The target was an IrrE N-terminal-like domain-containing protein from Planctomycetota.

Target sequence: MTTSTSDEFATYLHPFRQLPNLQKRVLFVLKALPPDVQQDFLGDHRFRVELDNYEPGKGWTLFMPTPGPDGGGSRCVVLKPKLDAASEAFAQYVIAHEFAHAFLRNGGWGEITDVEEAADALAATWGFCRPVA

Starting antibody Fv, numbered sequentially along each chain: VH: DVQLQESGPSLVKPSQTLSLTCSVTGDSLTSLYASWIRKFPGNRLEYMGYVSSSGNTYYNPSLKSRISITRDTSKNQYYLDLNSVTTEDTATYYCANKVLDYWGQGTLVTVSA VL: DIVLTQSPATLSVTPGNSVSLSCRASQSIKDYLHWYQQKSHESPRLLIKYADERESGIPSRFSGSGSGTDFTLSINSVETEDFGMYFCQQSRNVPYTFGGGTKLEIK

Co-folded model of the target and the binder:
């Protein structure tokens, strides 16, 4: 008889209900985030996790596809379905990297000159390093 | 399970501030996110807004200059303030969690001179 | 704001018969449509989430369908405890909005 953090994440997992491996990995990364990052995402309606492939290509994710539901800035992370077939370590790194982008877009970090390096560094502090080979 | 309970005055005069408290109890009192919803006479429901455990808020634009939703983590309580009320603010007020699957029992607030 | 239009406003039914309640959205909300029951003097109770997912503890006679703009709540073999108000609610866009309700009453 408890309300848990994983119950609050259910809305972020709904898009992945047909891809159970990817769904588990999204949940794993969400639960591994520091509490202040979790609370930041949970309290911001601009943060969403979506499943889509409207721009086919080599990448594993899609960039900022649209403004958020209220027309403001976006913290949306869009994962491509092919990520379901990737290794666990690689998929979790990709998800954490994109969550790092979503977190950094909310401000609170001075000027950032290399957003990809910043996202990698932040994801690494969360335990998700870029896999070798 | 989480349980939510609204409390506050049942009668408020026009132009005053309507102030309500949502008290949360249950096995897990952390990471709560509280929404406020009201039901008008005639069965119309309106989502008013929320406050997160980190203090972030969202307010329905229809209420934006009049509404404030706050929290006191030490008391596990959430508060609704609605300023400058009129008789059209007469409604049953509910607090609920983020996904709206746990609701308080509701409290009727009548705005009348 | 996304407007949800429920029809009919009132539905009279003899217990044992089956009914369907309609909810139409003013723009696509994908499957982000949820159904609630509210009996007199009670809080809303979630029945169906995401158009077709029955909430834990809800009897199997309740089912939901639809996507995009047109949604249906079906109740097979209505029981006497089912009478009351039914609301749809969307969570695709803020502010979240509710339909005007359908009153299910005994014929």
């Amino acid at each position: 008889m408890t309300t848990s953090t994983s119950d609050e994440f259910a809305t972020y997992l709904h898009p992945f209900r047909q891809l159970p491996n990817l769904q588990k990995r999204v949940l794993f990364v969400l639960k591994a985030l520091p509490p202040d990052v979790q609370q930041d995402f949970l309290g911001d309606h601009r943060f969403r996790v979506e499943l889509d492939n409207y721009e086919p290509g080599k990448g594993w994710t899609l960039f900022m596809p649209t403004p958020g539901p209220d027309g403001g800035g976006s913290r949306c992370v869009v994962l491509k379905p092919k990520l379901d077939a990737a290794s666990e370590a690689f998929a979790q790194y990709v998800i954490a990297h994109e969550f790092a982008h979503a977190f950094l877009r909310n401000g609170g970090w001075g000027e950032i000159t290399d957003v990809e390096e910043a996202a990698d560094a932040l994801a690494a502090t969360w335990g998700f390093c870029r896999p070798v080979a | 399970d989480v349980q939510l309970q609204e409390s506050g005055p049942s009668l408020v005069k026009p132009s005053q501030t309507l102030s309500l408290t949502c008290s949360v109890t249950g096995d897990s009192l952390t990471s709560l996110y509280a929404s406020w919803i009201r039901k008008f006479p005639g069965n119309r429901l309106e989502y008013m807004g929320y406050v997160s455990s980190s203090g972030n808020t969202y307010y329905n634009p229809s209420l934006k200059s009049r509404i404030s939703i706050t929290r006191d983590t030490s008391k596990n309580q959430y508060y609704l303030d609605l300023n400058s009320v009129t008789t059209e603010d007469t409604a049953t007020y509910y607090c609920a969690n983020k996904v709206l699957d746990y609701w308080g029992q509701g409290t009727l607030v009548t705005v009348s001179a | 704001d996304i407007v949800l239009t429920q029809s009919p406003a009132t539905l009279s039914v003899t217990p044992g018969n089956s009914v369907s309640l309609s909810c139409r959205a003013s723009q696509s909300i994908k499957d982000y449509l949820h159904w609630y029951q509210q009996k007199s003097h009670e809080s809303p109770r979630l029945l169906i989430k995401y158009a077709d997912e029955r909430e834990s503890g809800i009897p199997s006679r309740f089912s939901g369908s639809g996507s995009g703009t047109d949604f249906t709540l079906s109740i097979n073999s209505v029981e006497t405890e089912d009478f009351g108000m039914y609301f749809c609610q969307q969570s695709r866009n803020v502010p979240y909005t509710f339909g005007g309700g359908t009153k299910l009453e005994i014929k």

All structures and outcomes here were computed by a structure prediction model, and none was measured at the bench.

## Step 1: VH 30

The first mutation was VH T30→Y, in CDR-H1, where the threonine had no consistent contact with the target. With it in place, predicted binding was weaker than for the starting design. The variant could not be placed on the target with confidence, so no contacts explained the loss. The starting design remained the current lead.

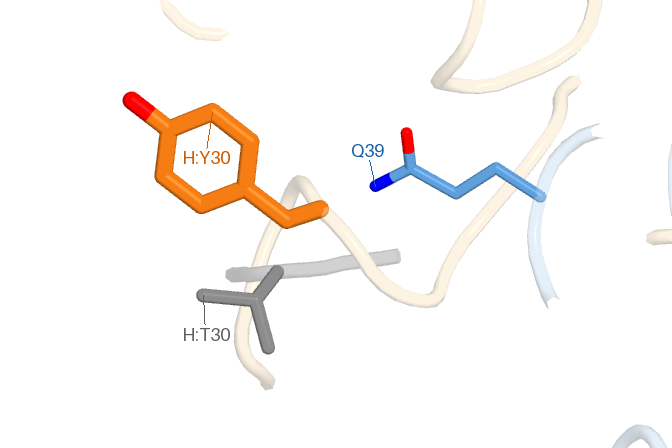
VH T30→Y near target Q39, laid onto the earlier design's pose, with the old side chain gray, the new one orange and target residues blue. Here and below, any dashes link polar atoms that lie close in one sampled model; the discussion ignores those that don't recur across predictions.

## Step 2: VH 30, 32 and 99

VH T30→Y was tried again, alongside VH L32→T and VH V99→N. VH L32 had grazed target E8, and VH V99, in CDR-H3, had grazed target T11. Under this variant, the modelled interaction was favoured, and all three mutations were carried forward.

VH Y30 made no lasting contact, VH T32 brushed target E8 and Q39, and VH N99 brushed target D7 and T11. Elsewhere, VH Y50 gained a hydrogen bond and packing with target H45, and VH S52 settled against target G43. Given step 1, the gain probably needed at least one of the two new polar residues, which may have let the heavy chain seat better.

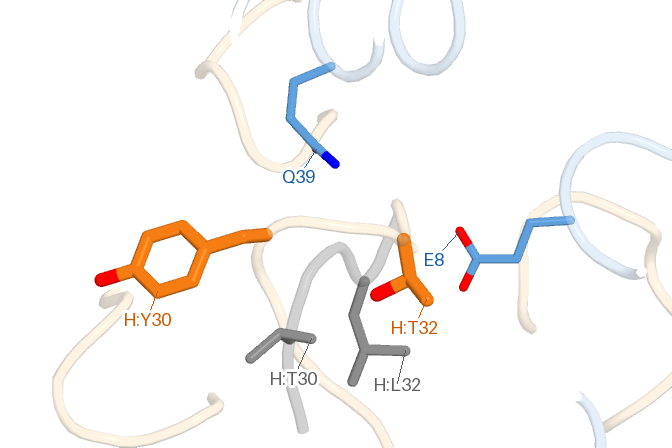
VH T30→Y and L32→T near target E8 and Q39, with the old binder laid onto the new pose.

## Step 3: VH 98 and 99

VH K98→E was paired with VH N99→Y. The lysine had lain against target L42 and hydrogen-bonded to its backbone, while the asparagine only skimmed target D7 and T11. For this variant, predicted binding deteriorated sharply, and it was dropped.

No reliable pose emerged. Glutamate cannot donate a hydrogen bond to a backbone carbonyl and might be repelled by nearby target D7 and E8, although the tyrosine could have contributed too.

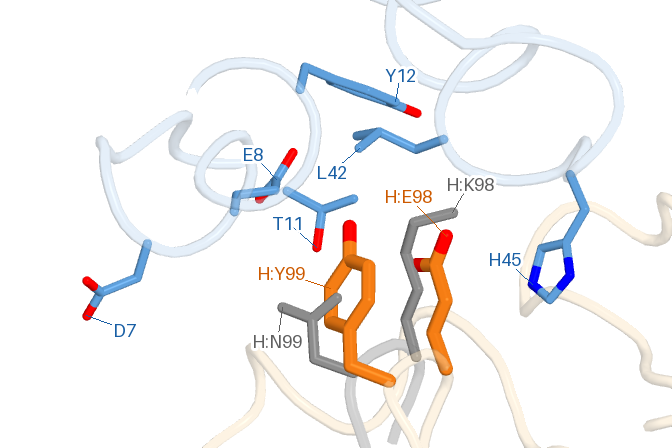
VH K98→E and N99→Y with target D7, E8, T11, Y12, L42 and H45.

## Step 4: VH 52

VH S52→A removed a hydroxyl from a CDR-H2 residue resting on target G43. Predicted affinity improved over the current lead, and the alanine was kept.

It still rested on target G43, while VH Y33 lost packing with target L42 and VL Y32 lost a hydrogen bond to target E50. These contacts did not explain the gain. Possibly a methyl group suited the close approach to glycine better than a hydroxyl that needed a partner.

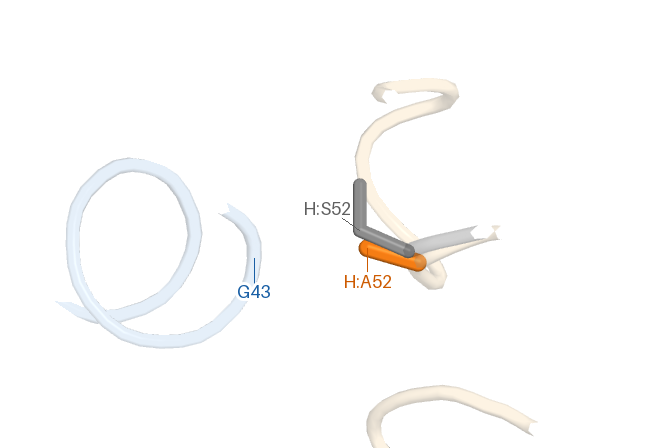
VH S52→A beside target G43.

## Step 5: VH 54 and 99

VH S54→V and VH N99→L replaced polar residues that lightly touched target Q39 and D7, respectively. The takeaway was that predicted binding held steady, so the current lead stayed.

VH V54 packed against target Q39, VH L99 grazed target D7 and E8, and VH T32 gained packing with target L42. Hydrophobic groups beside these polar side chains apparently offered little net benefit.

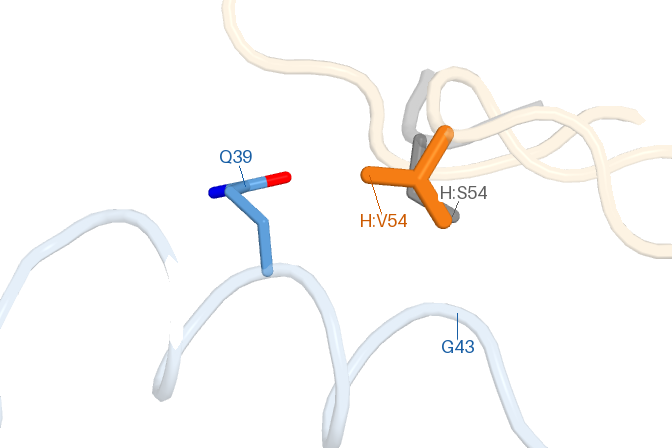
VH S54→V near target Q39 and G43.

## Step 6: VH 33 and VL 92

VH Y33→R came with VL R92→T. The tyrosine had made only glancing contact with target L42 and G43. The CDR-L3 arginine had formed a salt bridge with target E50 but sat close to the positive target R48. After these mutations, the binder was predicted to hold on more tightly than the current lead, and both were adopted.

VH R33 packed against target L42 and G43. VL T92 and VL S91 each hydrogen-bonded through their backbones to target R48, and VL Y32 regained its bond to target E50. VH K98 traded its hydrogen bond to target L42 for packing. Relieving the repulsion plausibly let CDR-L3 approach the target strand, but the two mutations' contributions could not be separated.

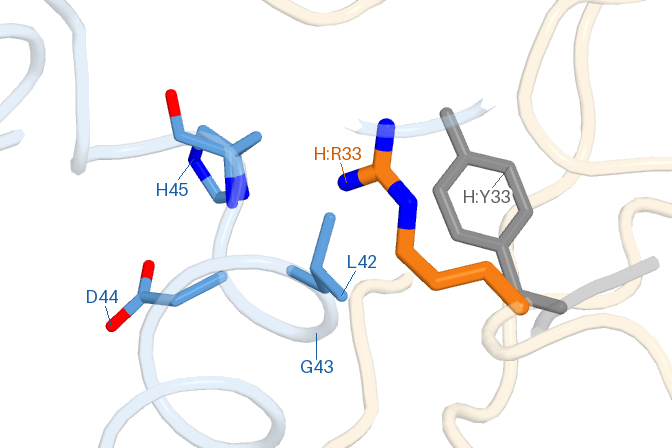
VH Y33→R with target L42, G43, D44 and H45.

## Step 7: VL 50, 94 and 96

The mutations were VL Y50→W, VL V94→P and VL Y96→E. VL Y50 had packed against target H14 and VL V94 against target H45, which VL Y96 also brushed. With these in place, computed binding was weaker than for the current lead, which was retained.

VL W50 reached target T11 as well as H14, and VL P94 stayed on target H45, but VL E96 lost contact. Hydrogen bonds from VL E53 to target H14 and from VL S91 to target R48 disappeared. The larger ring or the altered CDR-L3 may have shifted the light chain.

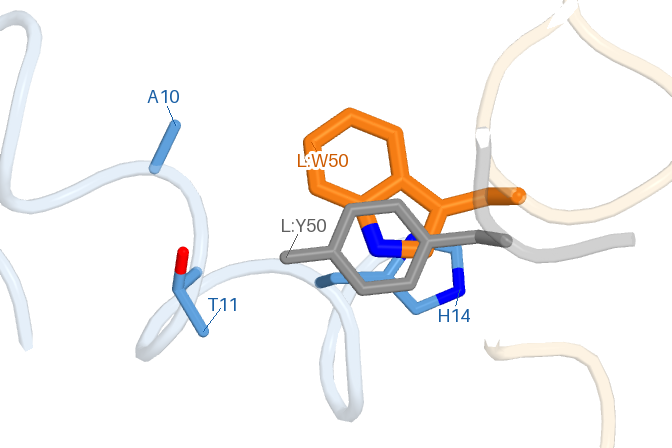
VL Y50→W near target A10, T11 and H14.

## Step 8: VH 56

VH N56→R replaced an asparagine hydrogen-bonded to the backbone of target G43. Under this variant, the modelled interaction was essentially unaffected, and the asparagine stayed.

The arginine packed against target D44 and formed a salt bridge with it, but also approached target R46 and R75. Repulsion and the lost hydrogen bond probably cancelled the new attraction.

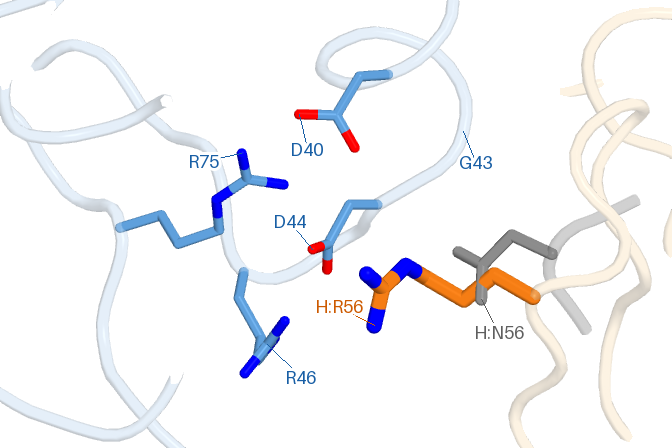
VH N56→R among target D40, G43, D44, R46 and R75.

## Step 9: VH 99 and VL 53

VH N99→Y returned, this time with VL E53→Q. The asparagine had skimmed target D7 and T11, and the CDR-L2 glutamate had hydrogen-bonded to target H14. For this variant, predicted binding deteriorated, and neither mutation was kept.

VH Y99 packed against target E8 and T11 and bonded to the E8 backbone, while VH K98 switched back from packing to hydrogen bonding with target L42. VL Q53 only grazed target H14. Losing a charged partner for that histidine may have outweighed the added contacts, or the tyrosine may itself have fitted poorly.

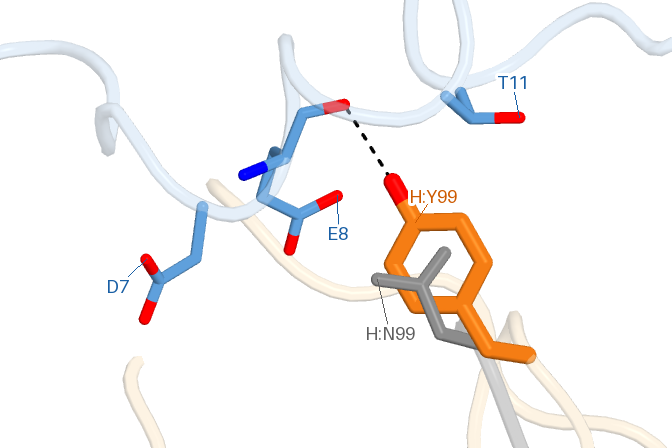
VH N99→Y with target D7, E8 and T11.

## Step 10: VH 27, VH 29 and VL 96

This step combined VH D27→E, VH L29→D and VL Y96→M. VH D27 had shared a backbone hydrogen bond with target M1, VH L29 had no regular target contact, and VL Y96 brushed target H45. Predicted affinity declined from the current lead, so all three were discarded.

VH E27 merely grazed target T2 and T3, neither VH D29 nor VL M96 made lasting contact, and VH N56 lost its bond to target G43. Position 29 usually anchors CDR-H1 with a hydrophobic side chain, so a charge there may have unsettled the loop.

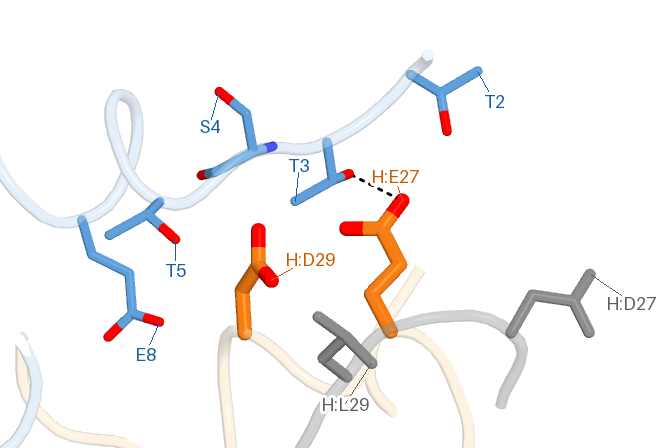
VH D27→E and L29→D near target T2, T3, S4, T5 and E8, with the old binder laid onto the new pose.

## Step 11: VH 56 and 98

VH N56→Y and VH K98→H replaced the residues bonded to the target G43 backbone and packed against target L42, respectively. The takeaway was a steep fall in predicted binding, which left the current lead unchanged.

VH Y56 lay against target D44 and R46 without the hydrogen bond, VH H98 hardly reached target L42, and VH T32 lost a hydrogen bond to target E8. Since step 8 had tolerated replacing the asparagine, the shorter, mostly neutral histidine was the likelier cause, though it was not isolated.

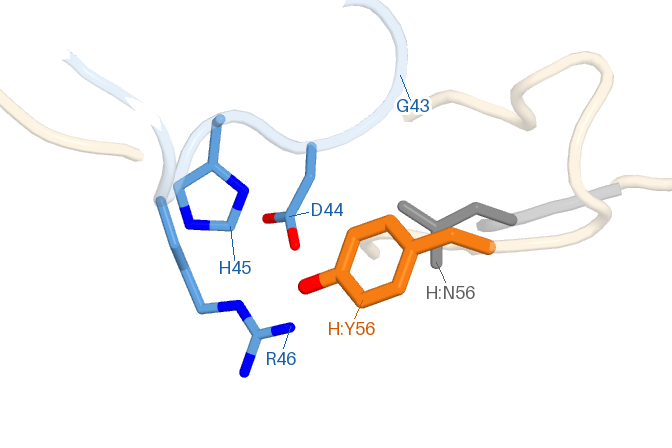
VH N56→Y beside target G43, D44, H45 and R46.

## Step 12: VL 31, 92 and 94

VL D31→T was combined with VL T92→I and VL V94→T. The CDR-L1 aspartate had packed and hydrogen-bonded with target H14 and formed a salt bridge with target R17. VL T92 had bonded through its backbone to target R48, and VL V94 had rested on target H45. After these mutations, the binder was expected to hold on more loosely than the current lead, and the variant was set aside.

VL I92 and VL T94 preserved their contacts, but VL T31 only brushed target H14, and VL S91 lost its bond to target R48. VL D52 picked up a salt bridge with target R17, apparently too little to replace the aspartate's double role.

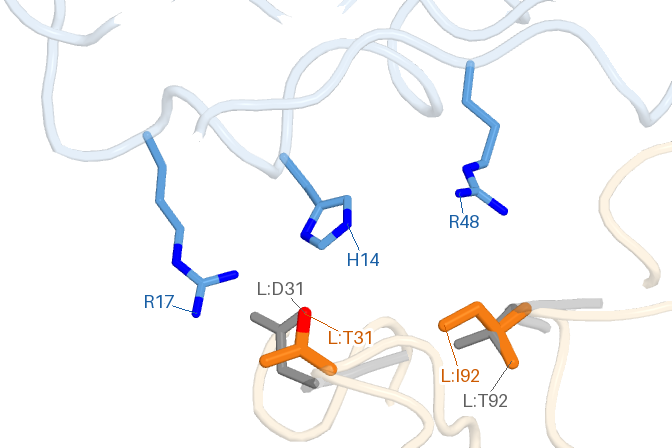
VL D31→T and T92→I with target H14, R17 and R48.

## Step 13: VH 33, VH 56 and VL 53

The reversion VH R33→Y was joined by VH N56→E and VL E53→D. The arginine had packed against target L42 and G43, the asparagine had bonded to the G43 backbone, and the glutamate had bonded to target H14. With these in place, predicted binding was far weaker than for the current lead, which stood.

The pose was too uncertain to read contacts from. Removing a positive charge and adding a negative one near target D40 and D44 may have hurt, as may shortening the reach toward target H14.

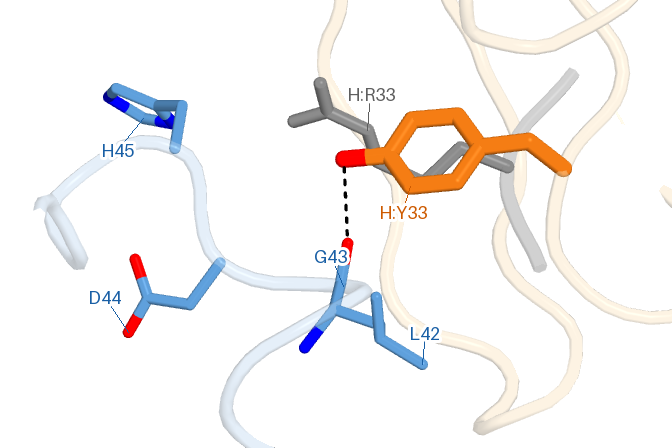
VH R33→Y with target L42, G43, D44 and H45.

## Step 14: VH 29 and 98

VH L29→I accompanied VH K98→R. The leucine had no persistent target contact, and the lysine packed against target L42. Under this variant, the modelled interaction was favoured, and it became the current lead.

VH I29 packed against target T3. VH R98 packed against target E8 and hydrogen-bonded to target T11, Y12 and the L42 backbone. Arginine's several donor groups probably let it bridge two target helices, although the isoleucine may have shared in the gain.

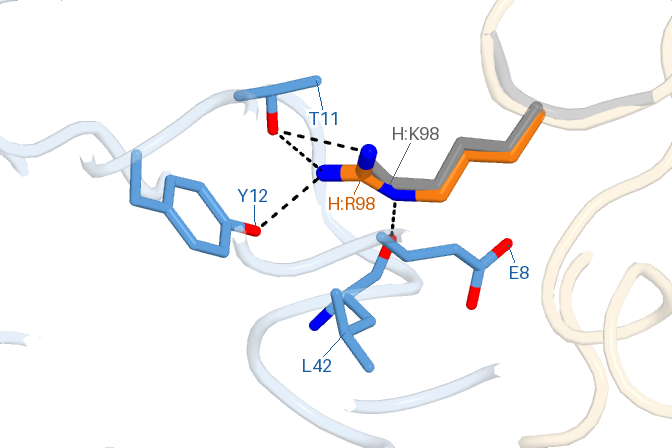
VH K98→R with target E8, T11, Y12 and L42.

## Final design

The best design came from step 14 and carried VH L29→I, T30→Y, L32→T, Y33→R, S52→A, K98→R and V99→N, plus VL R92→T. It was predicted to bind far better than the starting design, with a confidently modelled interface.

Final sequence: VH: DVQLQESGPSLVKPSQTLSLTCSVTGDSIYSTRASWIRKFPGNRLEYMGYVASSGNTYYNPSLKSRISITRDTSKNQYYLDLNSVTTEDTATYYCANRNLDYWGQGTLVTVSA VL: DIVLTQSPATLSVTPGNSVSLSCRASQSIKDYLHWYQQKSHESPRLLIKYADERESGIPSRFSGSGSGTDFTLSINSVETEDFGMYFCQQSTNVPYTFGGGTKLEIK

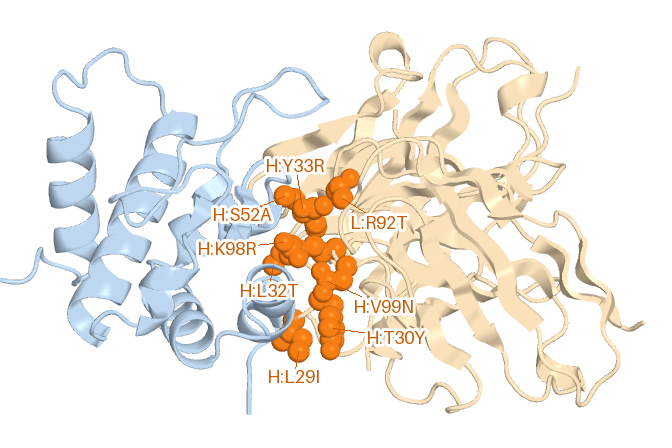
The whole final complex, with the target pale blue, the binder pale orange and side chains that differ from the start as orange spheres.

## What the predictions favour

On the heavy chain, the predictions favour a long, positive hydrogen-bond donor at VH 98, reaching target T11, Y12 and L42. Around target L42 and G43, they favour arginine at VH 33, alanine at VH 52 and a backbone-binding asparagine at VH 56, where arginine was tolerated. Threonine at VH 32 suits target E8, and VH 29 is best kept hydrophobic.

On the light chain, they favour acidic VL D31 and VL E53 facing target H14 and R17, with VL Y50 against H14. A neutral VL 92 appears to let the CDR-L3 backbone bond to target R48, while VL K30 and VL Y32 engage target E50. VH Y50, VH Y58 and VL V94 surround target H45.

The predictions argue against acidic or shorter residues at VH 98, a positive charge beside target R48, and removing the acids near target H14 or the tyrosine at VL 96. These warnings rest on combined mutations, so each is an inference. Extra packing at VH 54 or 99 brought no predicted gain in the combinations tried.